Fitting a nanobody to a ribonuclease P protein

How do you grip a surface that carries both kinds of charge and ends in a floppy tail? On this ribonuclease P protein component from a Chloroflexota bacterium, acidic side chains sit close to arginines on a helical face, beside a glycine-rich C-terminal loop. A charge that suits one neighbour may repel the next, while the glycines offer little but backbone.

The target: MPAFPTLRRRADFEAVVRSGSVSATRLLVLRARRTEGPTTRIGLATPASLGGAVERNRVRRRMRELVRARHGEMGAGWDLLMIMKPAAAAATYAELGAVLDSALARAGVLGE

The starting nanobody: EVQLVESGGGLVQAGGSLRLSCVASGITVSSTALAWYRQPPGNERDWVATITRKLIVYADSVKGRFTVSRDNAKNTLYLQMNSLEPEDTATYYCWDQRRRIWGQGTLVTVSS

Predicted complex (target, then binder):
């Protein structure tokens, strides 16, 4: 089972893309949409531009770990879409964490 | 009623330092996610830093120069600003993320 709720429905992805705020960084773009729901749901995209399946899966796994560690710091009522940039494939774990924290904070997602 | 009152703004020369205060009432700063934002003249409000119970996160443009801290006895959030540059000129606001409450702001002007 996932450690945190995920975006699953096409309509929810489209709503985040259409009306979500955008926080762009060197390694990822975060789109954040306020919702009325009881939790914060996460979508993670690892486009083909990152590299082959091994590289994309590595980035995905690292990002899931980083999100899991921070999910308790995120308020309820968010739909988040994280779109990884090609530079993420060469980034360190620490760099990915720092960029994720910056994006979440800038978008106003962090807070209890 | 929750209130956030900023102070400590003023005119300072480039390279100088200034400490801003945000005195809170109706909340406890040690247990509340709070942020600093700034609005340069003629521009949109821009994120500066966020403090939660577990994390302090800074915008790249201020990292290494600005420091956020709390004084729980005075229920006050601080922004220590060092190595100030003219582009730091802005009205600085304290923000309660959960309650979506702004302070009234304090103006910082950095001259060359």
């Amino acid at each position: 089972m996932p450690a945190f709720p995920t975006l699953r429905r096409r309509a929810d992805f489209e709503a985040v893309v259409r009306s979500g705020s955008v926080s762009a960084t060197r390694l990822l773009v975060l789109r954040a949409r306020r919702t009325e729901g009881p939790t914060t749901r996460i979508g993670l995209a690892t486009p083909a531009s990152l590299g082959g399946a091994v590289e994309r899966n590595r980035v995905r796994r690292r990002m899931r770990e980083l999100v899991r560690a921070r999910h308790g710091e995120m308020g309820a009522g968010w739909d988040l879409l994280m779109i990884m940039k090609p530079a993420a494939a060469a980034a360190t774990y620490a760099e990915l964490g720092a960029v994720l924290d910056s994006a979440l904070a800038r978008a106003g997602v962090l807070g209890e | 009623e929750v209130q956030l009152v900023e102070s400590g703004g003023g005119l300072v020369q480039a390279g100088g330092s200034l400490r801003l205060s945000c005195v809170a009432s109706g909340i406890t700063v040690s247990s509340t996610a709070l942020a600093w934002y700034r609005q340069p003249p003629g521009n949109e409000r821009d994120w500066v830093a966020t403090i939660t119970r577990k994390l302090i996160v800074y915008a790249d443009s201020v990292k290494g120069r600005f420091t956020v801290s709390r004084d729980n006895a005075k229920n006050t959030l601080y922004l220590q600003m060092n190595s100030l540059e003219p582009e730091d000129t802005a009205t600085y606001y304290c923000w309660d993320q959960r309650r979506r409450i702004w302070g009234q702001g304090t103006l910082v002007t950095v001259s060359s």

Residues are numbered sequentially along each chain, not by an antibody scheme. All structures here are computed, and the effect of each change is inferred from those predictions rather than measured.

At the outset, the binder's framework residues Asp46 and Trp47 meet the target's Arg106, with Trp47 also covering Ala105. CDR2 (including positions 50 to 57) lies along the helices, while CDR1 (position 33) and CDR3 (97 to 100) sit by the tail. Every change is in the binder, and each candidate is compared with the baseline, the best design so far.

1. What does Thr50Ile + Thr52Ser + Arg98Met do? Thr52 hydrogen-bonds to the target's Glu73, while Thr50 and Arg98 only graze its Ala105 and Glu112. Result: predicted binding is greatly reduced. No reliable pose emerges, so the cost cannot be assigned to any one change.

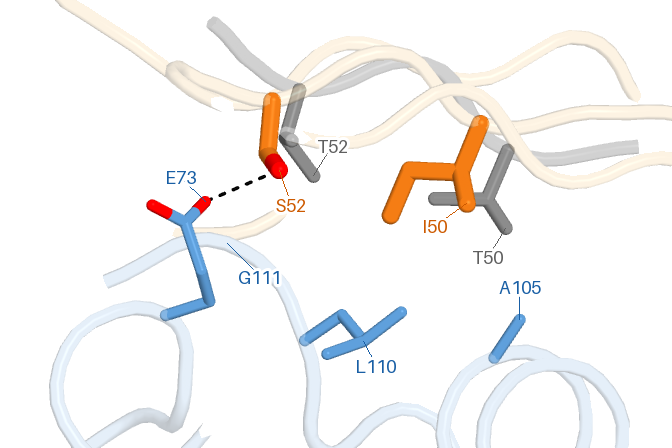
Thr52Ser and Thr50Ile near target Glu73, Ala105, Leu110 and Gly111, with old side chains gray, new ones orange and target residues blue. Each close-up shows one of several predicted models, with close polar atoms joined by dashes; the text follows the consensus of the predictions, so the two can differ.

2. How does Ala33Gln + Arg53His + Leu55Glu fare? Ala33 rests on the target's Gly111, Arg53 forms a salt bridge with its Glu112, and Leu55 brushes its Asp101 and Leu110. Result: predicted affinity is much lower, and the binder's placement is uncertain. Removing a positive charge and adding a negative one plausibly clashes with these acidic neighbours.

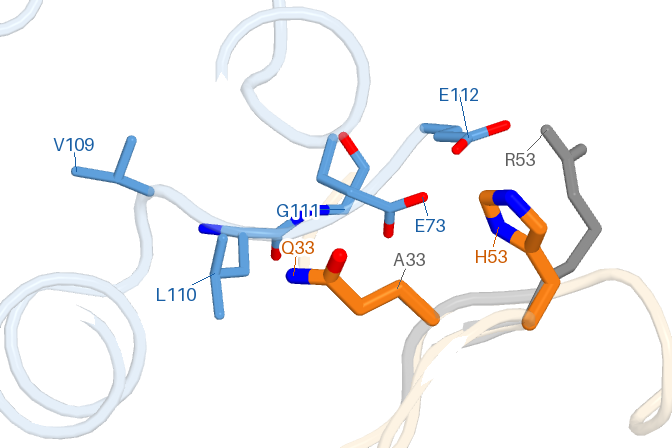
Ala33Gln and Arg53His, overlaid on the earlier pose, near target Glu73, Gly111 and Glu112.

3. What about Thr50Gln + Lys54Asn + Val57Ile? Thr50 lies at the edge of the target's Ala105, Lys54 pairs with its Glu73, and Val57 nestles against its Asp101, Ser102 and Ala105. Result: predicted binding falls sharply, with no dependable pose. Asparagine cannot form lysine's salt bridge, though either bulkier replacement could also be responsible.

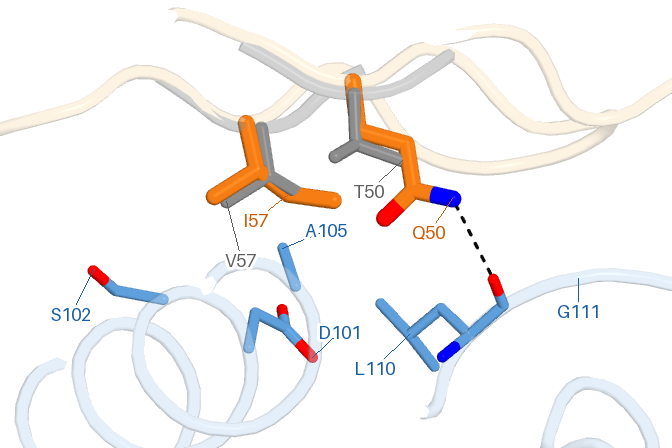
Val57Ile and Thr50Gln beside target Asp101, Ser102 and Ala105.

4. Where does Thr50Gln + Arg53Val + Val57Asn lead? Thr50 and Val57 both lie by the target's Ala105, and Arg53 pairs with its Glu112. Result: predicted affinity is far lower. The binder has no settled position, and a lost charge cannot be separated from altered packing on the helix.

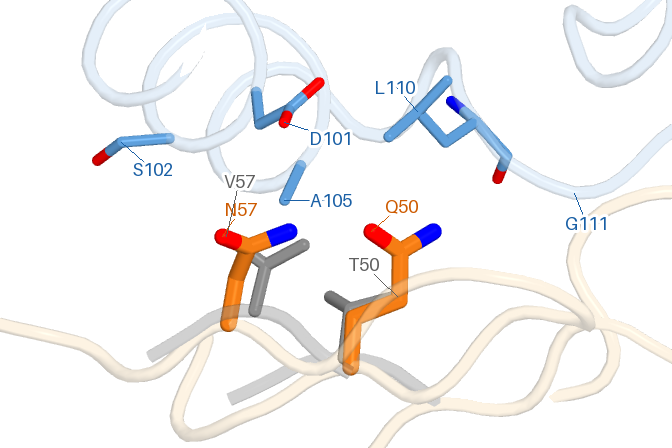
Val57Asn and Thr50Gln with target Asp101, Ser102 and Ala105.

5. What does Val57Leu do alone? The valine sits against the target's Asp101, Ser102 and Ala105. Result: predicted binding is severely reduced, leaving no trustworthy pose. Both residues are hydrophobic, so shape is the likely issue: leucine reaches farther and branches later, and may not fit so close to the helix.

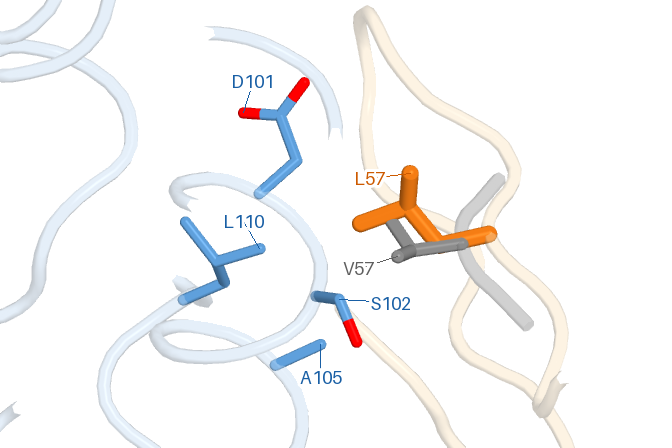
Val57Leu next to target Asp101, Ser102, Ala105 and Leu110.

6. How does Lys54Arg compare? The lysine lies against the target's Glu73 and forms a salt bridge with it. Result: predicted binding is improved, and this becomes the baseline. Arg54 keeps Glu73 and also pairs with the target's Asp101, against which the binder's Leu55 now packs. The broad guanidinium group probably helps by spanning both acids. That seems to outweigh its closeness to the target's Arg70 and the loss of the binder's Asp46 salt bridge, Thr52 hydrogen bond and Val57 contact with Asp101.

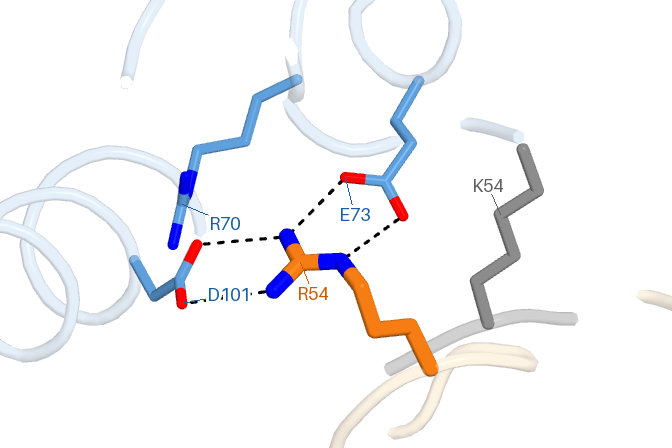
Lys54Arg among target Arg70, Glu73 and Asp101.

7. What follows from Arg54Pro + Val57Thr + Arg98Lys? Arg54 spans the target's Glu73 and Asp101, Val57 covers its Ser102 and Ala105, and Arg98 leans on its Gly111. Result: predicted affinity is much lower, and no convincing pose forms. Proline is a natural suspect, since it removes the charge and constrains the backbone, but it does not act alone here.

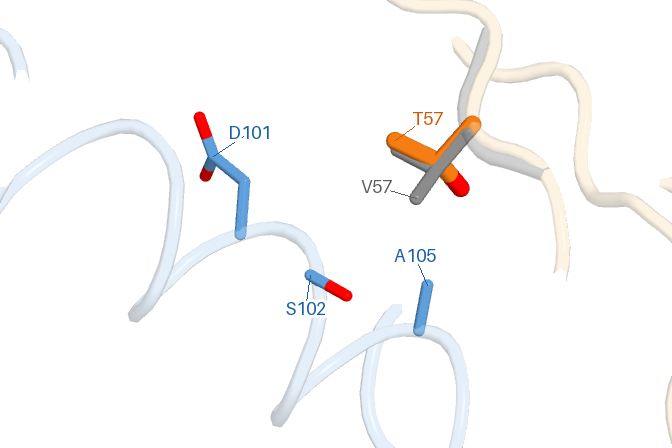
Val57Thr, overlaid on the earlier pose, by target Asp101, Ser102 and Ala105.

8. What is the effect of Thr50Asp? In this baseline, Thr50 packs against the target's Ala105. Result: predicted binding drops steeply, and the pose becomes unreliable. A likely reason is that a carboxylate pressed against a methyl group gives up water and gains no partner.

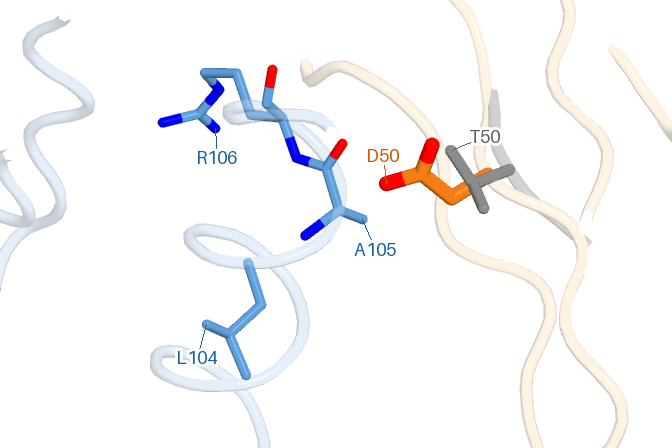
Thr50Asp, overlaid on the earlier pose, near target Leu104, Ala105 and Arg106.

9. What comes of Val57Lys + Gln97His + Arg100Gln? Val57 lies on the target's Ser102 and Ala105. Gln97 hydrogen-bonds to the backbone of its Gly108 and touches its Gly111, while Arg100 sits near its like-charged Arg34. Result: predicted binding is greatly reduced, without a credible pose. Any relief from repulsion may be swamped by placing a long, charged lysine where valine fitted.

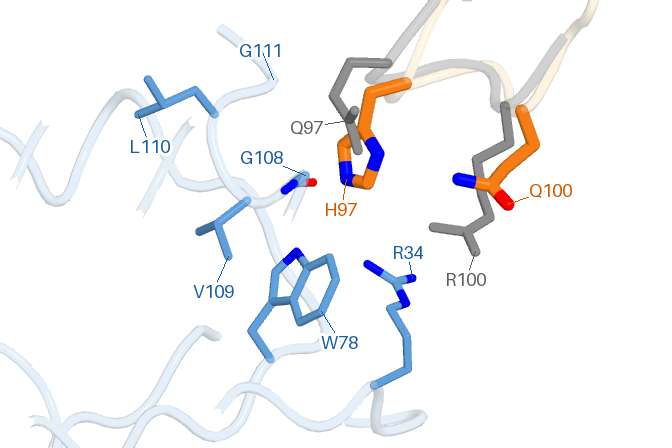
Gln97His and Arg100Gln, overlaid on the earlier pose, near target Arg34, Gly108 and Gly111.

10. How about Thr52Asn + Arg54Lys + Arg100Lys? Thr52 touches the target's Leu110, Arg54 pairs with its Glu73 and Asp101, and Arg100 is close to its Arg34. Result: predicted binding is essentially unchanged, so the baseline stays. Lys54 keeps Glu73 but loses Asp101, and Lys100 makes no lasting contact. Asn52 and the binder's Ala33 gain backbone hydrogen bonds with the target's Gly111 and Glu112, respectively. Gains at the tail may offset losses on the helix.

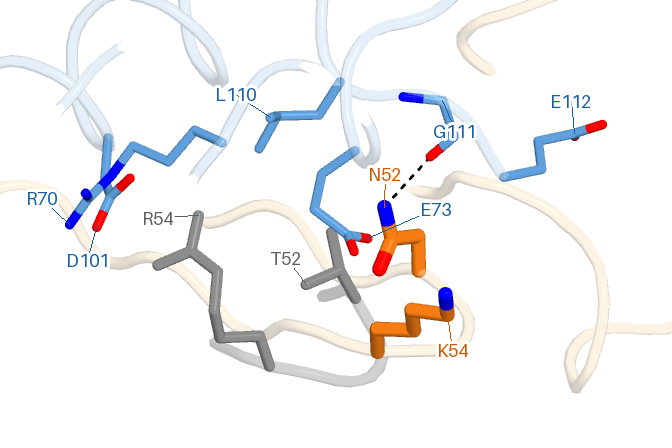
Arg54Lys and Thr52Asn with target Glu73, Asp101, Gly111 and Glu112.

11. What does Val57Thr + Arg98His + Arg100Tyr bring? Val57 contacts the target's Ser102 and Ala105, Arg98 rests on its Gly111, and Arg100 neighbours its Arg34. Result: much lower predicted affinity, and an uncertain pose. Threonine matches valine's shape but is more polar, and CDR3 sheds positive charge near the acidic chain end; either could matter.

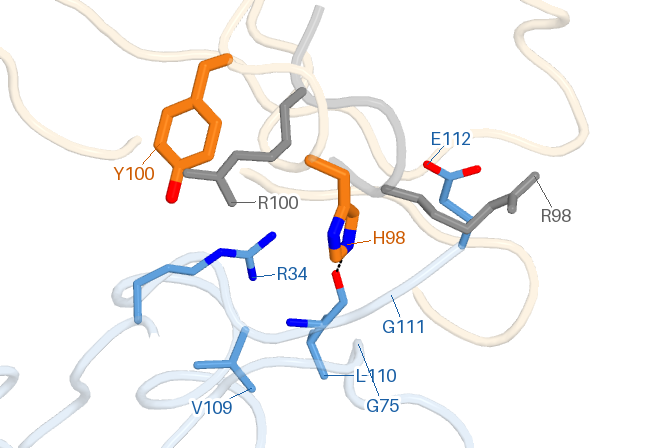
Arg98His and Arg100Tyr near target Arg34, Gly111 and Glu112.

12. How does Leu55Phe + Val57Leu + Arg100Lys perform? Leu55 packs against the target's Asp101 and Leu110, Val57 against its Ser102 and Ala105, and Arg100 lies near its Arg34. Result: predicted binding is heavily reduced, with no clear placement. Val57Leu did the same alone in candidate 5, so this says little about the other changes.

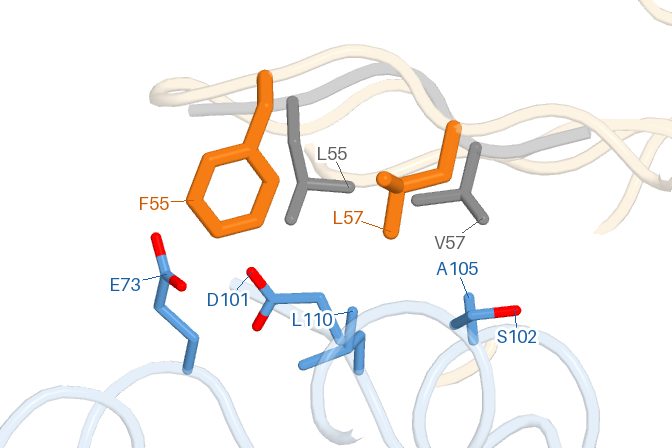
Val57Leu and Leu55Phe beside target Asp101, Ser102, Ala105 and Leu110.

13. What happens with Ala33Asn + Arg54His + Gln97Leu? Ala33 touches the target's Gly111, Arg54 bridges its Glu73 and Asp101, and Gln97 bonds to its Gly108 backbone. Result: predicted affinity is far lower, although a pose persists. Asn33 hydrogen-bonds to the backbone of the target's Leu110, and Leu97 packs along the tail. His54 hydrogen-bonds to Glu73 but forms no salt bridge, which may be the larger effect.

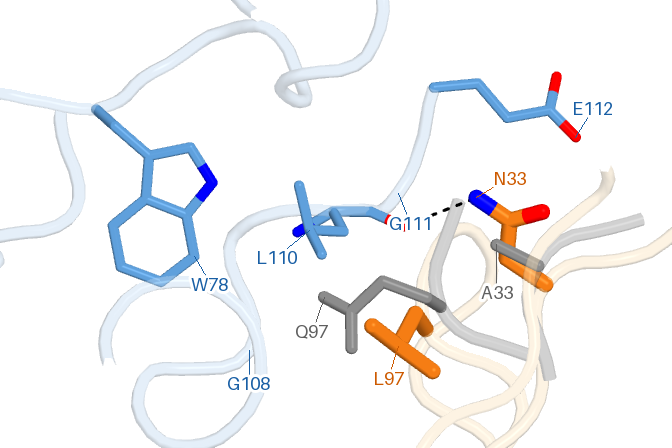
Gln97Leu and Ala33Asn along target Gly108, Leu110, Gly111 and Glu112.

14. Where does Ala33Gln + Leu55Lys + Val57Thr land? Ala33 meets the target's Gly111, Leu55 its Asp101 and Leu110, and Val57 its Ser102 and Ala105. Result: predicted binding is sharply reduced, and the pose is unresolved. Ala33Gln and Val57Thr have each appeared in other poorly rated candidates, so lysine at 55 cannot be judged separately.

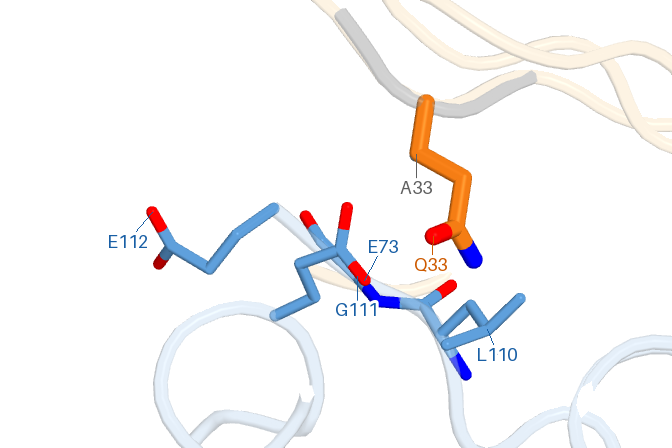
Ala33Gln, overlaid on the earlier pose, near target Leu110, Gly111 and Glu112.

15. What does Arg54His do by itself? The arginine pairs with the target's Glu73 and Asp101, close to its Arg70. Result: predicted affinity is much lower. His54 still touches and hydrogen-bonds to Glu73, and the binder's Thr52 regains its bond there, but the salt bridges from position 54 are gone. Shorter and mostly neutral, histidine appears a poor substitute for a full positive charge. This change could also account for candidate 13.

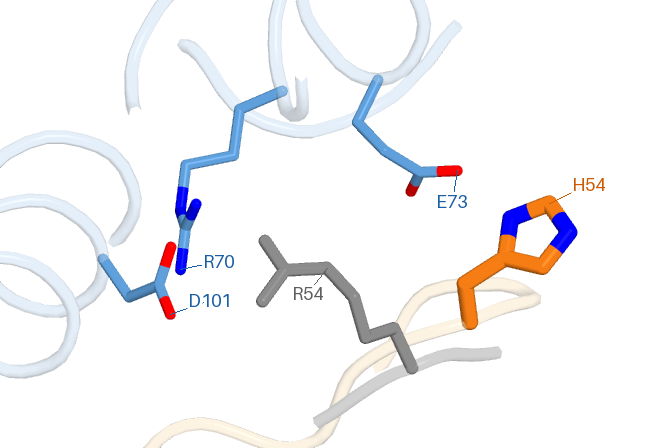
Arg54His among target Arg70, Glu73 and Asp101.

16. What about Thr50Ile + Leu55Tyr + Gln97Asn? Thr50 sits on the target's Ala105, Leu55 contacts its Asp101 and Leu110, and Gln97 reaches its Gly108 backbone. Result: predicted binding falls a long way. Extra bulk in CDR2 or shorter reach in CDR3 might be responsible, but there is no reliable pose to decide between them.

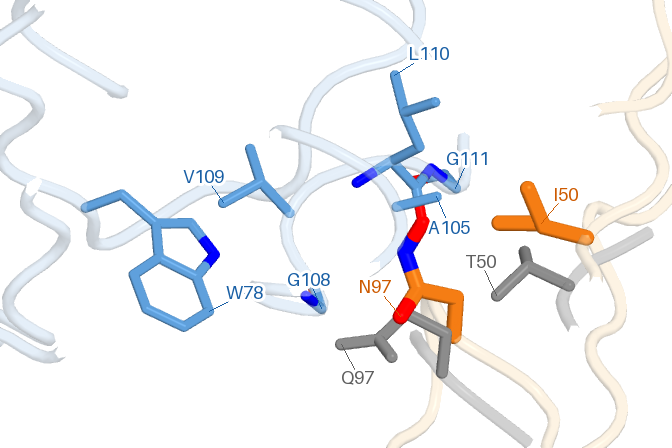
Gln97Asn and Thr50Ile near target Ala105, Gly108, Leu110 and Gly111.

17. How does Thr52Arg + Val57Thr + Arg100Tyr turn out? Thr52 lies against the target's Leu110, Val57 against its Ser102 and Ala105, and Arg100 near its Arg34. Result: predicted binding is greatly reduced, with no firm placement. Every candidate carrying Val57Thr has fared this way, though always alongside other changes.

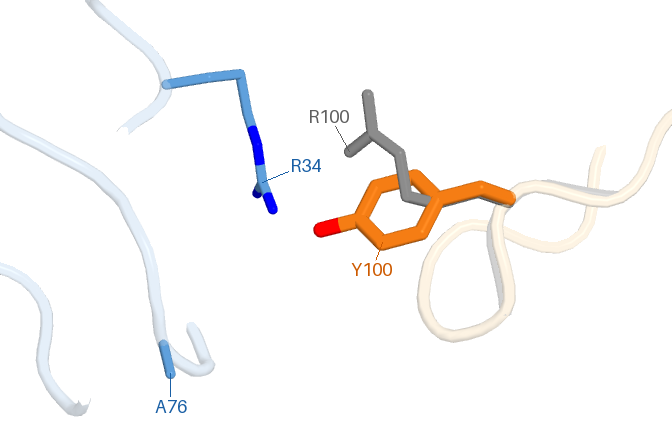
Arg100Tyr, overlaid on the earlier pose, beside target Arg34 and Ala76.

18. What comes of Ala33Thr + Leu55Arg + Arg98Lys? Ala33 and Arg98 both touch the target's Gly111, and Leu55 packs against its Asp101 and Leu110. Result: predicted affinity is higher, and all three changes enter the baseline. Arg55 pairs with the target's Glu73 and Asp101, taking over the Asp101 bridge and the proximity to Arg70 from the binder's Arg54. Thr33 hydrogen-bonds to the Gly111 backbone, Lys98 only skims the target's Glu112, and the binder's Asp46 regains its salt bridge. Added positive charge at the acidic patch is a plausible explanation, though no change is isolated.

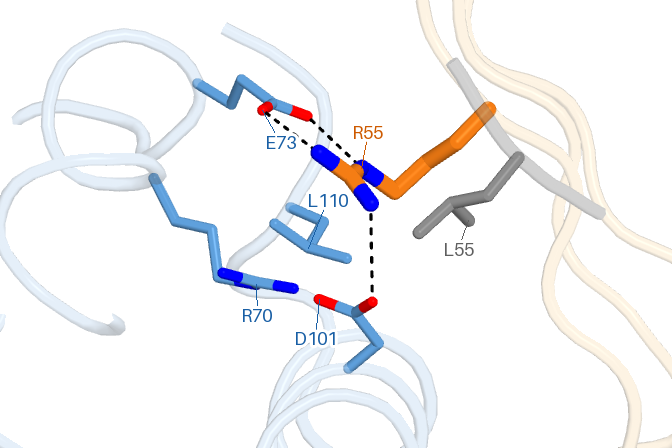
Leu55Arg with target Arg70, Glu73, Asp101 and Leu110.

19. What does Thr33Ala + Arg53Lys + Gln97Ile do? Thr33 hydrogen-bonds to the target's Gly111 backbone and Gln97 to the backbone of its Gly108 and Leu110, while Arg53 hardly reaches its Glu112. Result: predicted binding is improved, giving a new baseline. Ile97 packs against the target's Leu110 and Gly111, Ala33 still touches Gly111, and Lys53 has no persistent partner. The binder's Lys98 now forms a salt bridge with Glu112, while its Thr52 lets go of the tail. Hydrophobic packing and the new charge pair may together outweigh the lost hydrogen bonds.

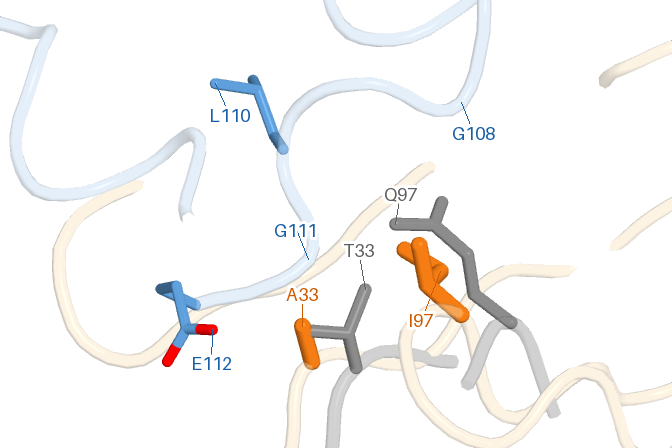
Gln97Ile and Thr33Ala along target Gly108, Leu110, Gly111 and Glu112.

Candidate 19 is the best overall, with a confidently modelled interface and far better predicted binding than the start. Its net changes are Arg53Lys + Lys54Arg + Leu55Arg + Gln97Ile + Arg98Lys.

The final nanobody: EVQLVESGGGLVQAGGSLRLSCVASGITVSSTALAWYRQPPGNERDWVATITKRRIVYADSVKGRFTVSRDNAKNTLYLQMNSLEPEDTATYYCWDIKRRIWGQGTLVTVSS

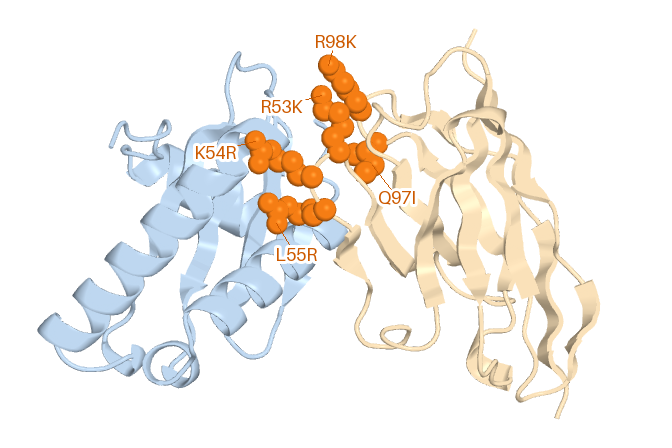
The whole final complex, with the target pale blue, the binder pale orange and side chains that differ from the start as orange spheres.

So what does this target want? The predictions favor long, positive side chains at binder positions 54 and 55, facing the target's Glu73 and Asp101. In the final model Arg55 makes the salt bridges, despite the nearby target Arg70, while Arg54 packs against Glu73.

Along the helix they favor a compact, close fit: the binder's Val57 on the target's Asp101, Ser102 and Ala105, with Thr50 retained. Framework Trp47 covers the target's Ala105 and Arg106, and Asp46 pairs with that arginine, though neither framework residue was varied.

At the tail, the favored combination is a small Ala33 on the target's Gly111, a hydrophobic Ile97 on its Leu110 and Gly111, and a positive Lys98 at its Glu112. Ile97 and Lys98 each arrived with other changes, so their individual value is less certain.

The clearest things to avoid, each predicted to be very costly on its own, are leucine at 57, aspartate at 50 and histidine at 54. More broadly, every candidate that replaced Thr50 or Val57, or gave up the positive charge at 54, has much lower predicted affinity.